A tryptophan on a loop, just ahead of a helix bearing a tyrosine, is the most distinctive residue of this site on a Streptomyces PadR family transcriptional regulator. The structures and changes in binding described here all come from computation, not measurement.

The target: MTVRIPRKTRRIIMALHNAQRPLTGGDLCRITCHWPGTVYPALEQLERAGWIEKRPTPKSIHGYQLTDRGRQHAGLPARGGGPLEKAGD

The starting design, a 92-residue helical minibinder: MSYRERFYRAFDYLEFAEREFKAGGADLRQLRRSLESAQRLLRSIDEARERDKGSAGYEEKERTYQELKASIPEMRRRVRRLLREVRAAEAQ

Modelled complex:
């Protein structure tokens, strides 16, 4: 089931979806061109809902990436590119 | 939220405000609120450090603080300086 997602939040989700690595909040501000005051509250809501999760980055700060739950709720296609342990889709 | 995460989030608020202030078209109230958020985050590092004394994992958290301790006062000064400029601009 696809839920209604605010435009600014969808831009964050799409940035995370398209990235080949976890993105920091600063990365998201730059990519989406939104203020940190918009980005960080949205990230907190997404994390609380289980749609995103924190991951380490090489720069010793946490980044964010979509979970399977987040992709499902955003209506993003499952390409068989889920977690690597689920190869064979 | 870790000390490092609080620090870099404060940096994001500061950096974005600096860029937008130099560009000259930003809502001054939004600039001020962003800088005040940076201030609160920086203050929260010291508050969290005080709460963490004696807790599990304190040694690792303290090591993180020692990595940041030279940078925290500098960032606090940058935030204060820009906040003063924004407030002066609001008064005009």

Substitutions are always in the binder, and their contact partners belong to the target. Each candidate is built on, and compared with, the best design so far, called the reference.

What does E5N+A23R do, when E5 in the first helix forms a salt bridge with K54 and A23 has no lasting contact? The candidate scores above the start and becomes the reference. N5 meets I61 and hydrogen-bonds to H62, including its backbone. R23 stays clear, so N5 is the likelier cause.

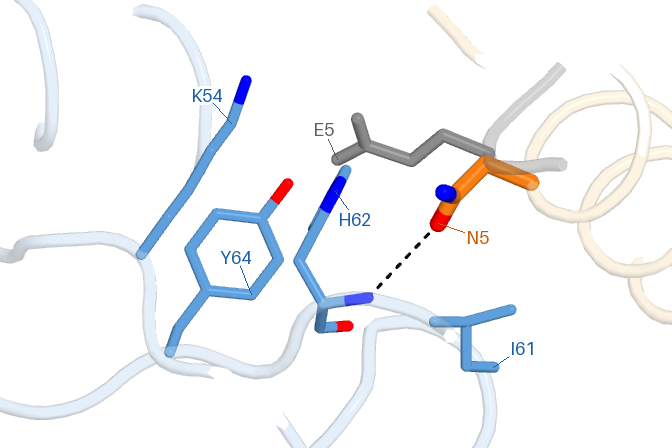
E5N near target K54, I61 and H62, with the old side chain gray, the new one orange and the target blue. Only one of the repeated predictions is pictured each time, with dashes for its possible hydrogen bonds; a bond that most other predictions lack is treated as absent in the text.

How does Y13H+L31I fare, with Y13 lying against P36, G37 and Y40, and second-helix L31 against W35? It ranks far lower. H13 reaches only W35 and P36, I31 loses the tryptophan, and contacts at binder N5 and F16 weaken. Binder R33 gains W35, apparently too little compensation.

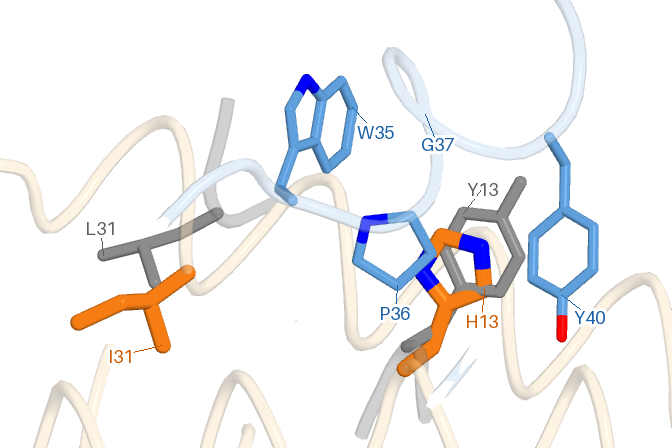
Y13H+L31I beside target W35, P36, G37 and Y40.

What about E20I+S34G, at two residues touching W35? It is predicted to bind more tightly and is carried forward. I20 keeps the contact, G34 only grazes it, and binder Y13 now reaches W35 and hydrogen-bonds to the G37 backbone, though N5 loosens. A hydrocarbon plausibly suits the indole ring better than a carboxylate.

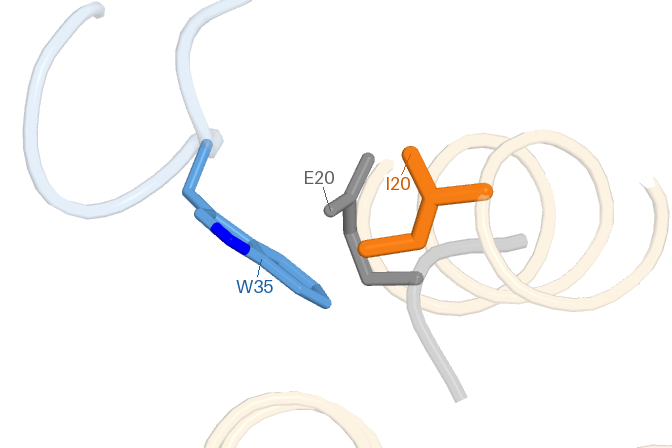
E20I beside target W35.

What follows from Y13I+F16I+L31I, where all three touch W35 and F16 also covers C29, C33 and H34? The candidate scores far below the reference, with no reliable placement. Isoleucine branches near the backbone and may not reproduce these surfaces.

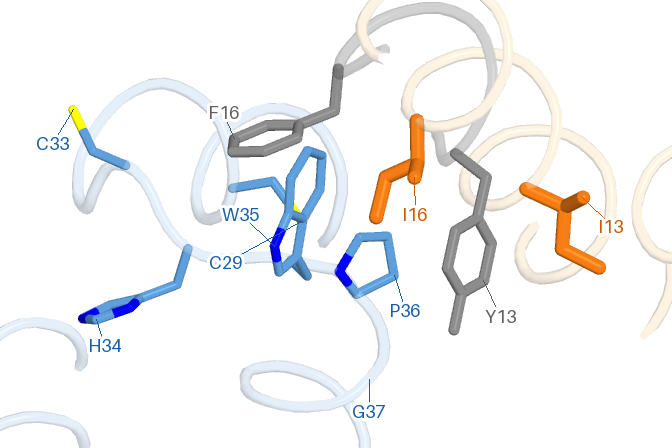
F16I and Y13I near target C29, C33, H34 and W35.

Where does Q30I+G34M lead, given that binder Q30 rests on W35 and G34 brushes it? It is greatly inferior by the score, and its position is uncertain. Methionine may crowd the tryptophan, or glutamine's polar tip may be missed.

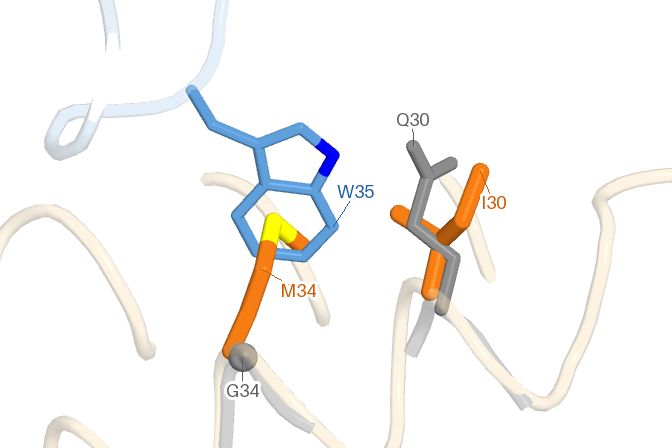
Q30I+G34M laid onto the reference pose, by target W35.

What happens with Y8V+Y13I, when Y8 leans on I61 and Y13 spans W35 to G37? Predicted binding is much weaker. V8 merely skims Y40, while I13 retains W35 and P36 without the G37 hydrogen bond, which may be part of the cost.

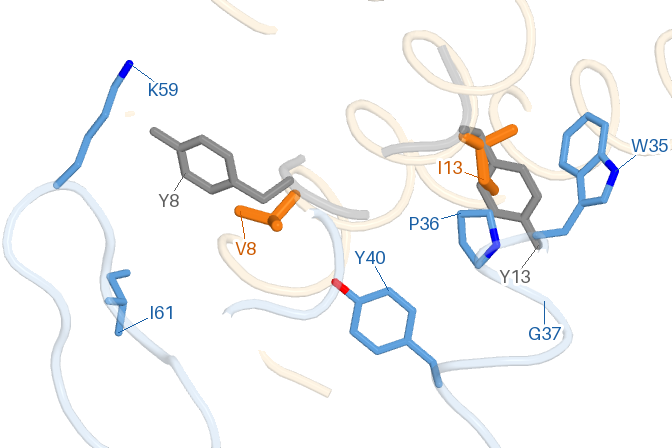
Y13I and Y8V near target W35, P36, G37, Y40 and I61.

Consider N5L+D12F+R19E: N5 grazes H62, D12 hydrogen-bonds to Y40 and the G26 backbone, and R19 lies against R30. What results? It ranks far lower, and no dependable complex emerges. Phenylalanine cannot supply aspartate's hydrogen bonds, one possible cause.

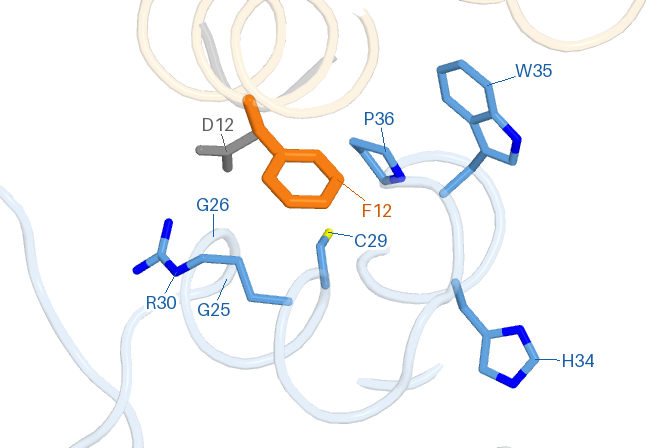
D12F laid onto the reference pose, near target G25, G26 and P36.

And Y13E+E15Y, which replaces the ring on W35 and P36 and the salt-bridge partner of R30? It is predicted to destabilize the complex severely, leaving the binding mode unresolved. Presumably charge and ring each end up where the other is better suited.

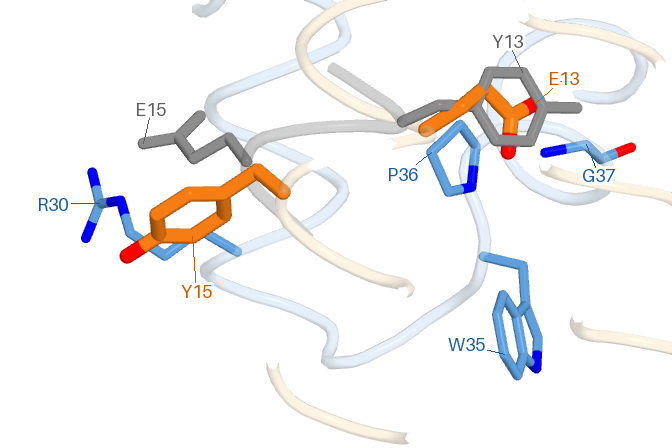
Y13E+E15Y with target R30, W35, P36 and G37.

How does Y8N+D12L+R19Q compare, altering the contacts with I61, with G26 and Y40, and with R30? It scores far below the reference. N8 hardly reaches I61, Q19 leaves R30, and binder F16 loses C29. L12 still touches G26 and Y40 without hydrogen bonds, suggesting that filling the space is insufficient.

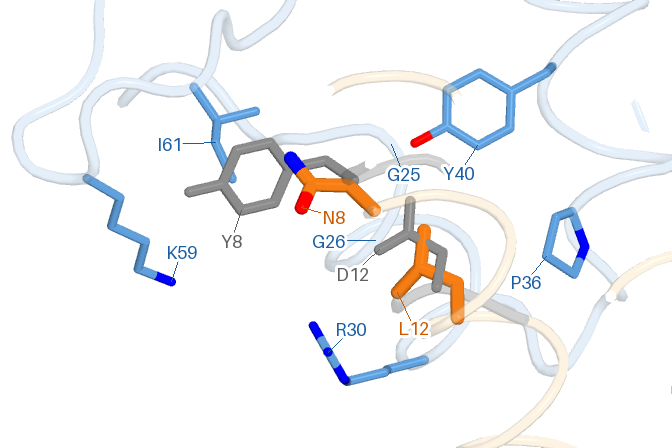
D12L and Y8N near target G26, Y40 and I61.

What of N5F+Y8E+R9V, where N5 grazes H62, Y8 meets I61, and R9 touches Y40 and pairs with E44? This candidate ranks higher and becomes the reference. F5 lies against Y40 and H62, E8 hydrogen-bonds to S60, and V9 keeps Y40. Together, these contacts seem to outweigh the lost salt bridge.

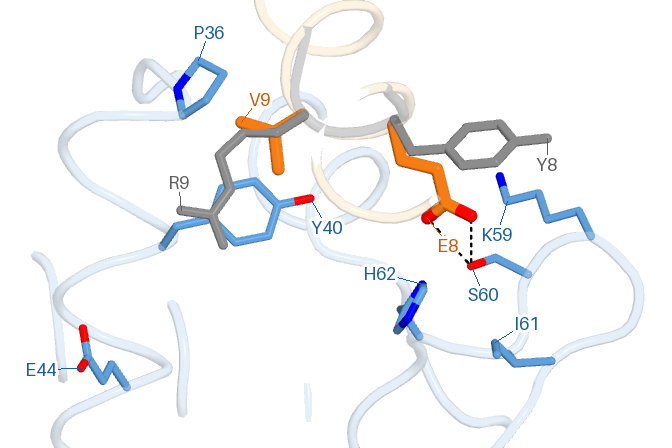
Y8E and R9V near target Y40, E44, S60 and I61.

What comes of F16Y+R19D+A88E, with F16 on C29 and C33 through W35, R19 beside the like-charged R30, and third-helix A88 off the interface? The candidate is inferior by the score. Y16 keeps those contacts and adds a hydrogen bond to the C33 backbone, while D19 scarcely meets R30 and E88 touches nothing. The contacts do not readily explain the decline.

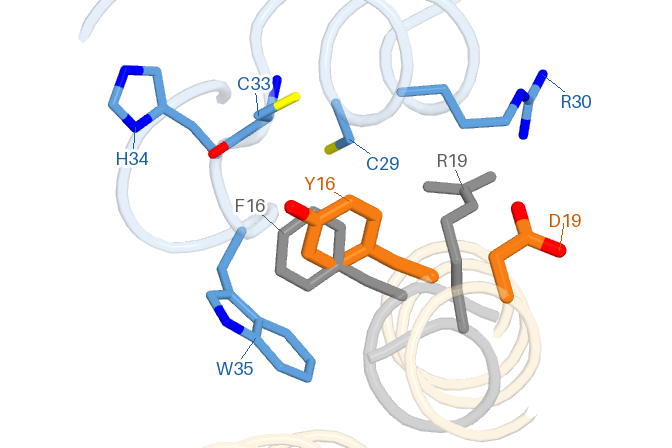
F16Y and R19D near target C29, R30, C33 and W35.

How does F16W+G34Q rank, changing that same ring and the glycine brushing W35? It falls far lower, without a trustworthy pose. Both side chains grow, so crowding around the target's loop is plausible.

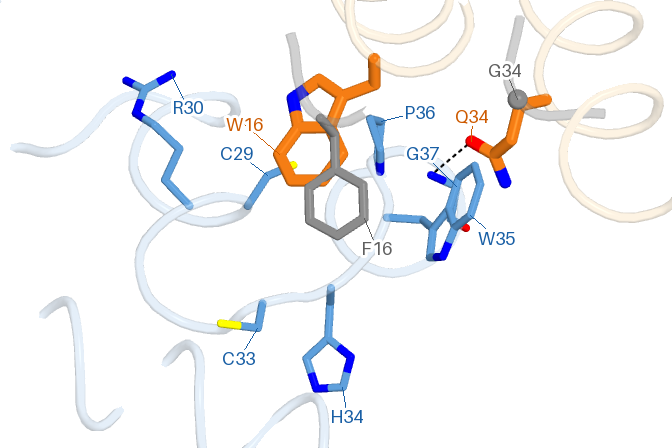
F16W+G34Q near target C29, C33, H34 and W35.

What does V9L+D12V+Q30F bring, when V9 touches Y40, D12 bonds to G26 and Y40, and Q30 bonds to W35? It is predicted to bind far more weakly, in no settled orientation. The new side chains cannot make those hydrogen bonds, which may be why.

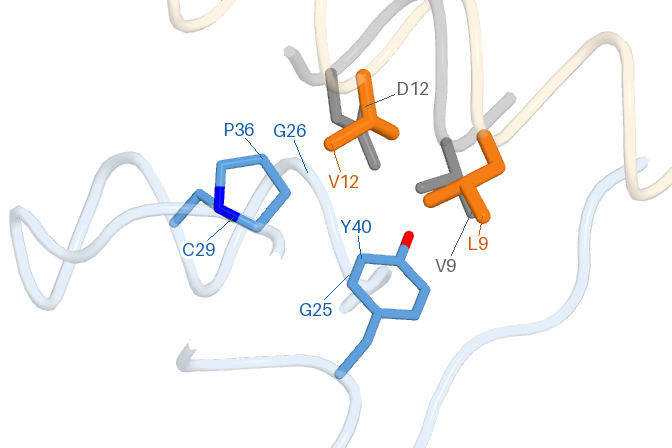
D12V and V9L near target G26, P36 and Y40.

Take D12Y+F16E, at the aspartate bridging G26 and Y40 and the ring covering C29 and W35: what happens? It scores far below the reference and cannot be placed reliably. Tyrosine may be too bulky for the aspartate's niche, and glutamate too polar for the ring's.

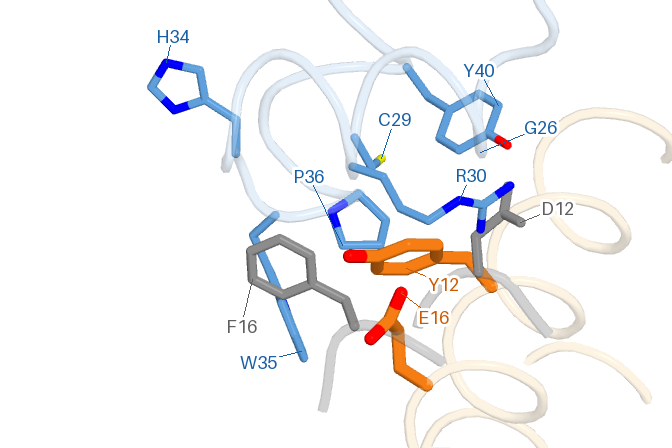
D12Y+F16E near target G26, C29, W35 and Y40.

What is the effect of Y13Q+I20L, where both residues touch W35 and Y13 also holds P36 and G37? A large destabilization is predicted, with the arrangement in doubt. As I20L is chemically mild, suspicion falls on the missing tyrosine.

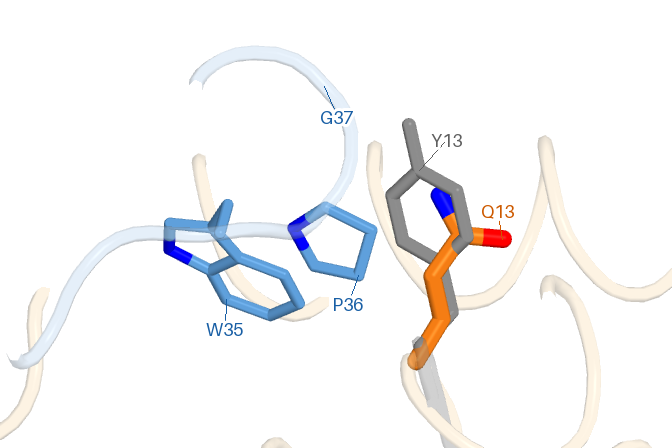
Y13Q laid onto the reference pose, by target W35, P36 and G37.

Where does F5T+F16W+L31I land, with F5 on Y40 and H62, and F16 and L31 both on W35? It is far inferior by the score. The binder shifts: T5 just skims K54, W16 touches only W35 and P36, and I31 disengages. Binder E8 also loses S60, and D12 its packing against G26 and P36, so the cost looks widely spread.

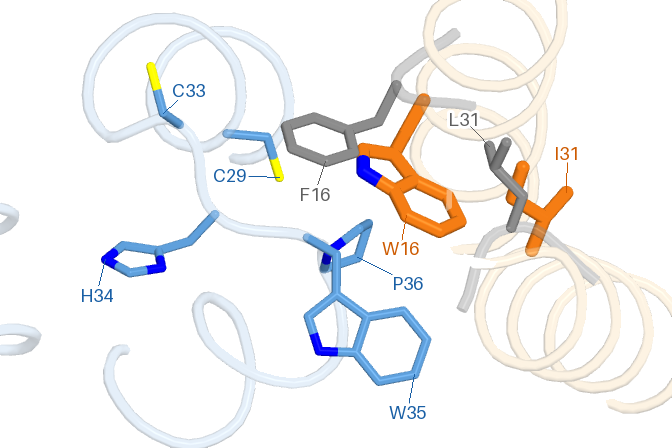
F16W and L31I near target C29, C33, W35 and P36.

What about E15Y+F16G+A17D, where E15 pairs with R30, and F16 and A17 touch W35? It ranks far lower and finds no convincing position. A salt bridge goes, glycine tends to loosen helices, and a charge arrives beside the indole; any could contribute.

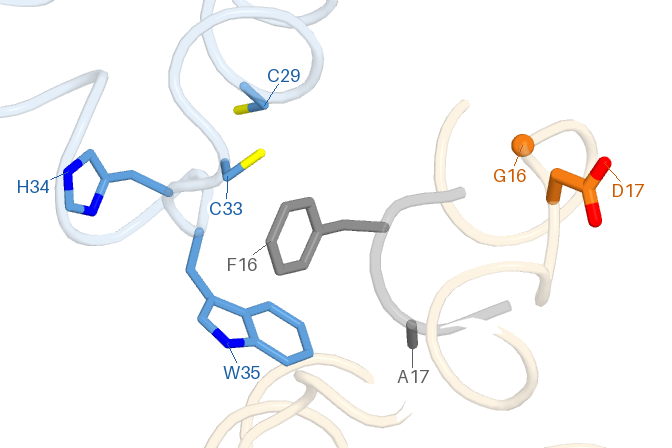
F16G and A17D laid onto the reference pose, near target C29, H34 and W35.

How does F16T+I20V do, shrinking the ring over C29 and the loop, and the isoleucine on W35? It scores about level with the reference, which is retained. T16 touches W35 and P36, and V20 keeps W35. A ring at 16 thus appears dispensable, at least alongside V20.

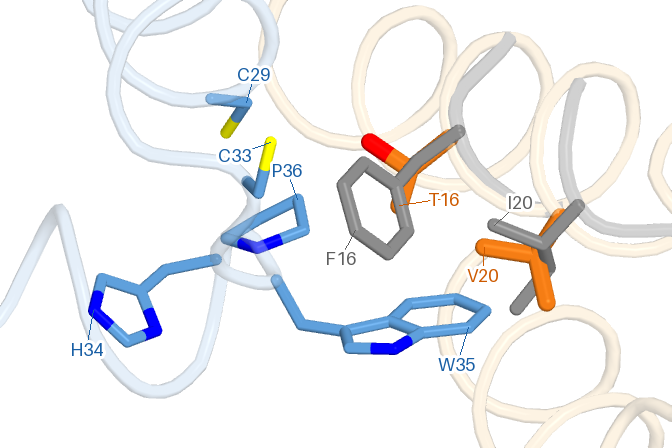
F16T+I20V near target C29, H34, W35 and P36.

What does E8D+R19E+K22R give, when E8 hydrogen-bonds to S60, R19 lies along R30, and K22 has no regular partner? Weaker binding is predicted. D8 only brushes S60 and H62, perhaps being too short, and neither E19 nor R22 holds a contact. Reversing the charge at 19 yields no salt bridge.

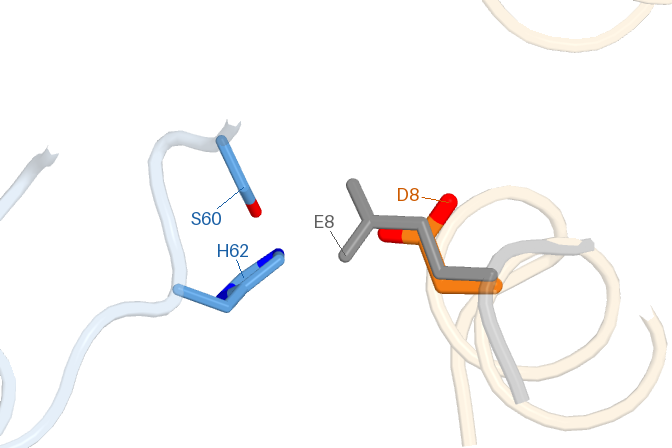
E8D near target S60 and H62.

The best design overall is the one reached with N5F+Y8E+R9V, which also carries A23R, E20I and S34G. It ranks far above the start, with a confidently predicted interface.

Its sequence: MSYRFRFEVAFDYLEFAERIFKRGGADLRQLRRGLESAQRLLRSIDEARERDKGSAGYEEKERTYQELKASIPEMRRRVRRLLREVRAAEAQ

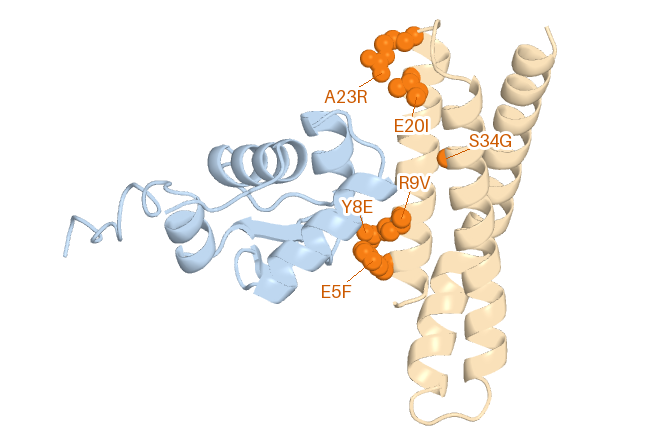
The final complex, target pale blue and binder pale orange, with side chains that differ from the start as orange spheres.

So what does this target want? Since substitutions came in groups, each position's role is inferred. The predictions favor a mostly nonpolar cradle for target W35, made of binder Y13, F16, A17, I20 and L31, with Q30 adding a hydrogen bond and position 34 kept small. Tyrosine at 13 also bonds to the G37 backbone, while 16 can accept threonine when 20 is valine. Around target Y40, they favor aromatic F5, compact V9, and D12, whose carboxylate links Y40 to the G26 backbone. Binder E8 reaching S60 and E15 pairing with R30 complete the polar edges.

They disfavor replacing D12 or Y13, tryptophan at 16, isoleucine at 31, and new charges against W35. Nor do they reward an acid at 19, however inviting the target's nearby R30 looks.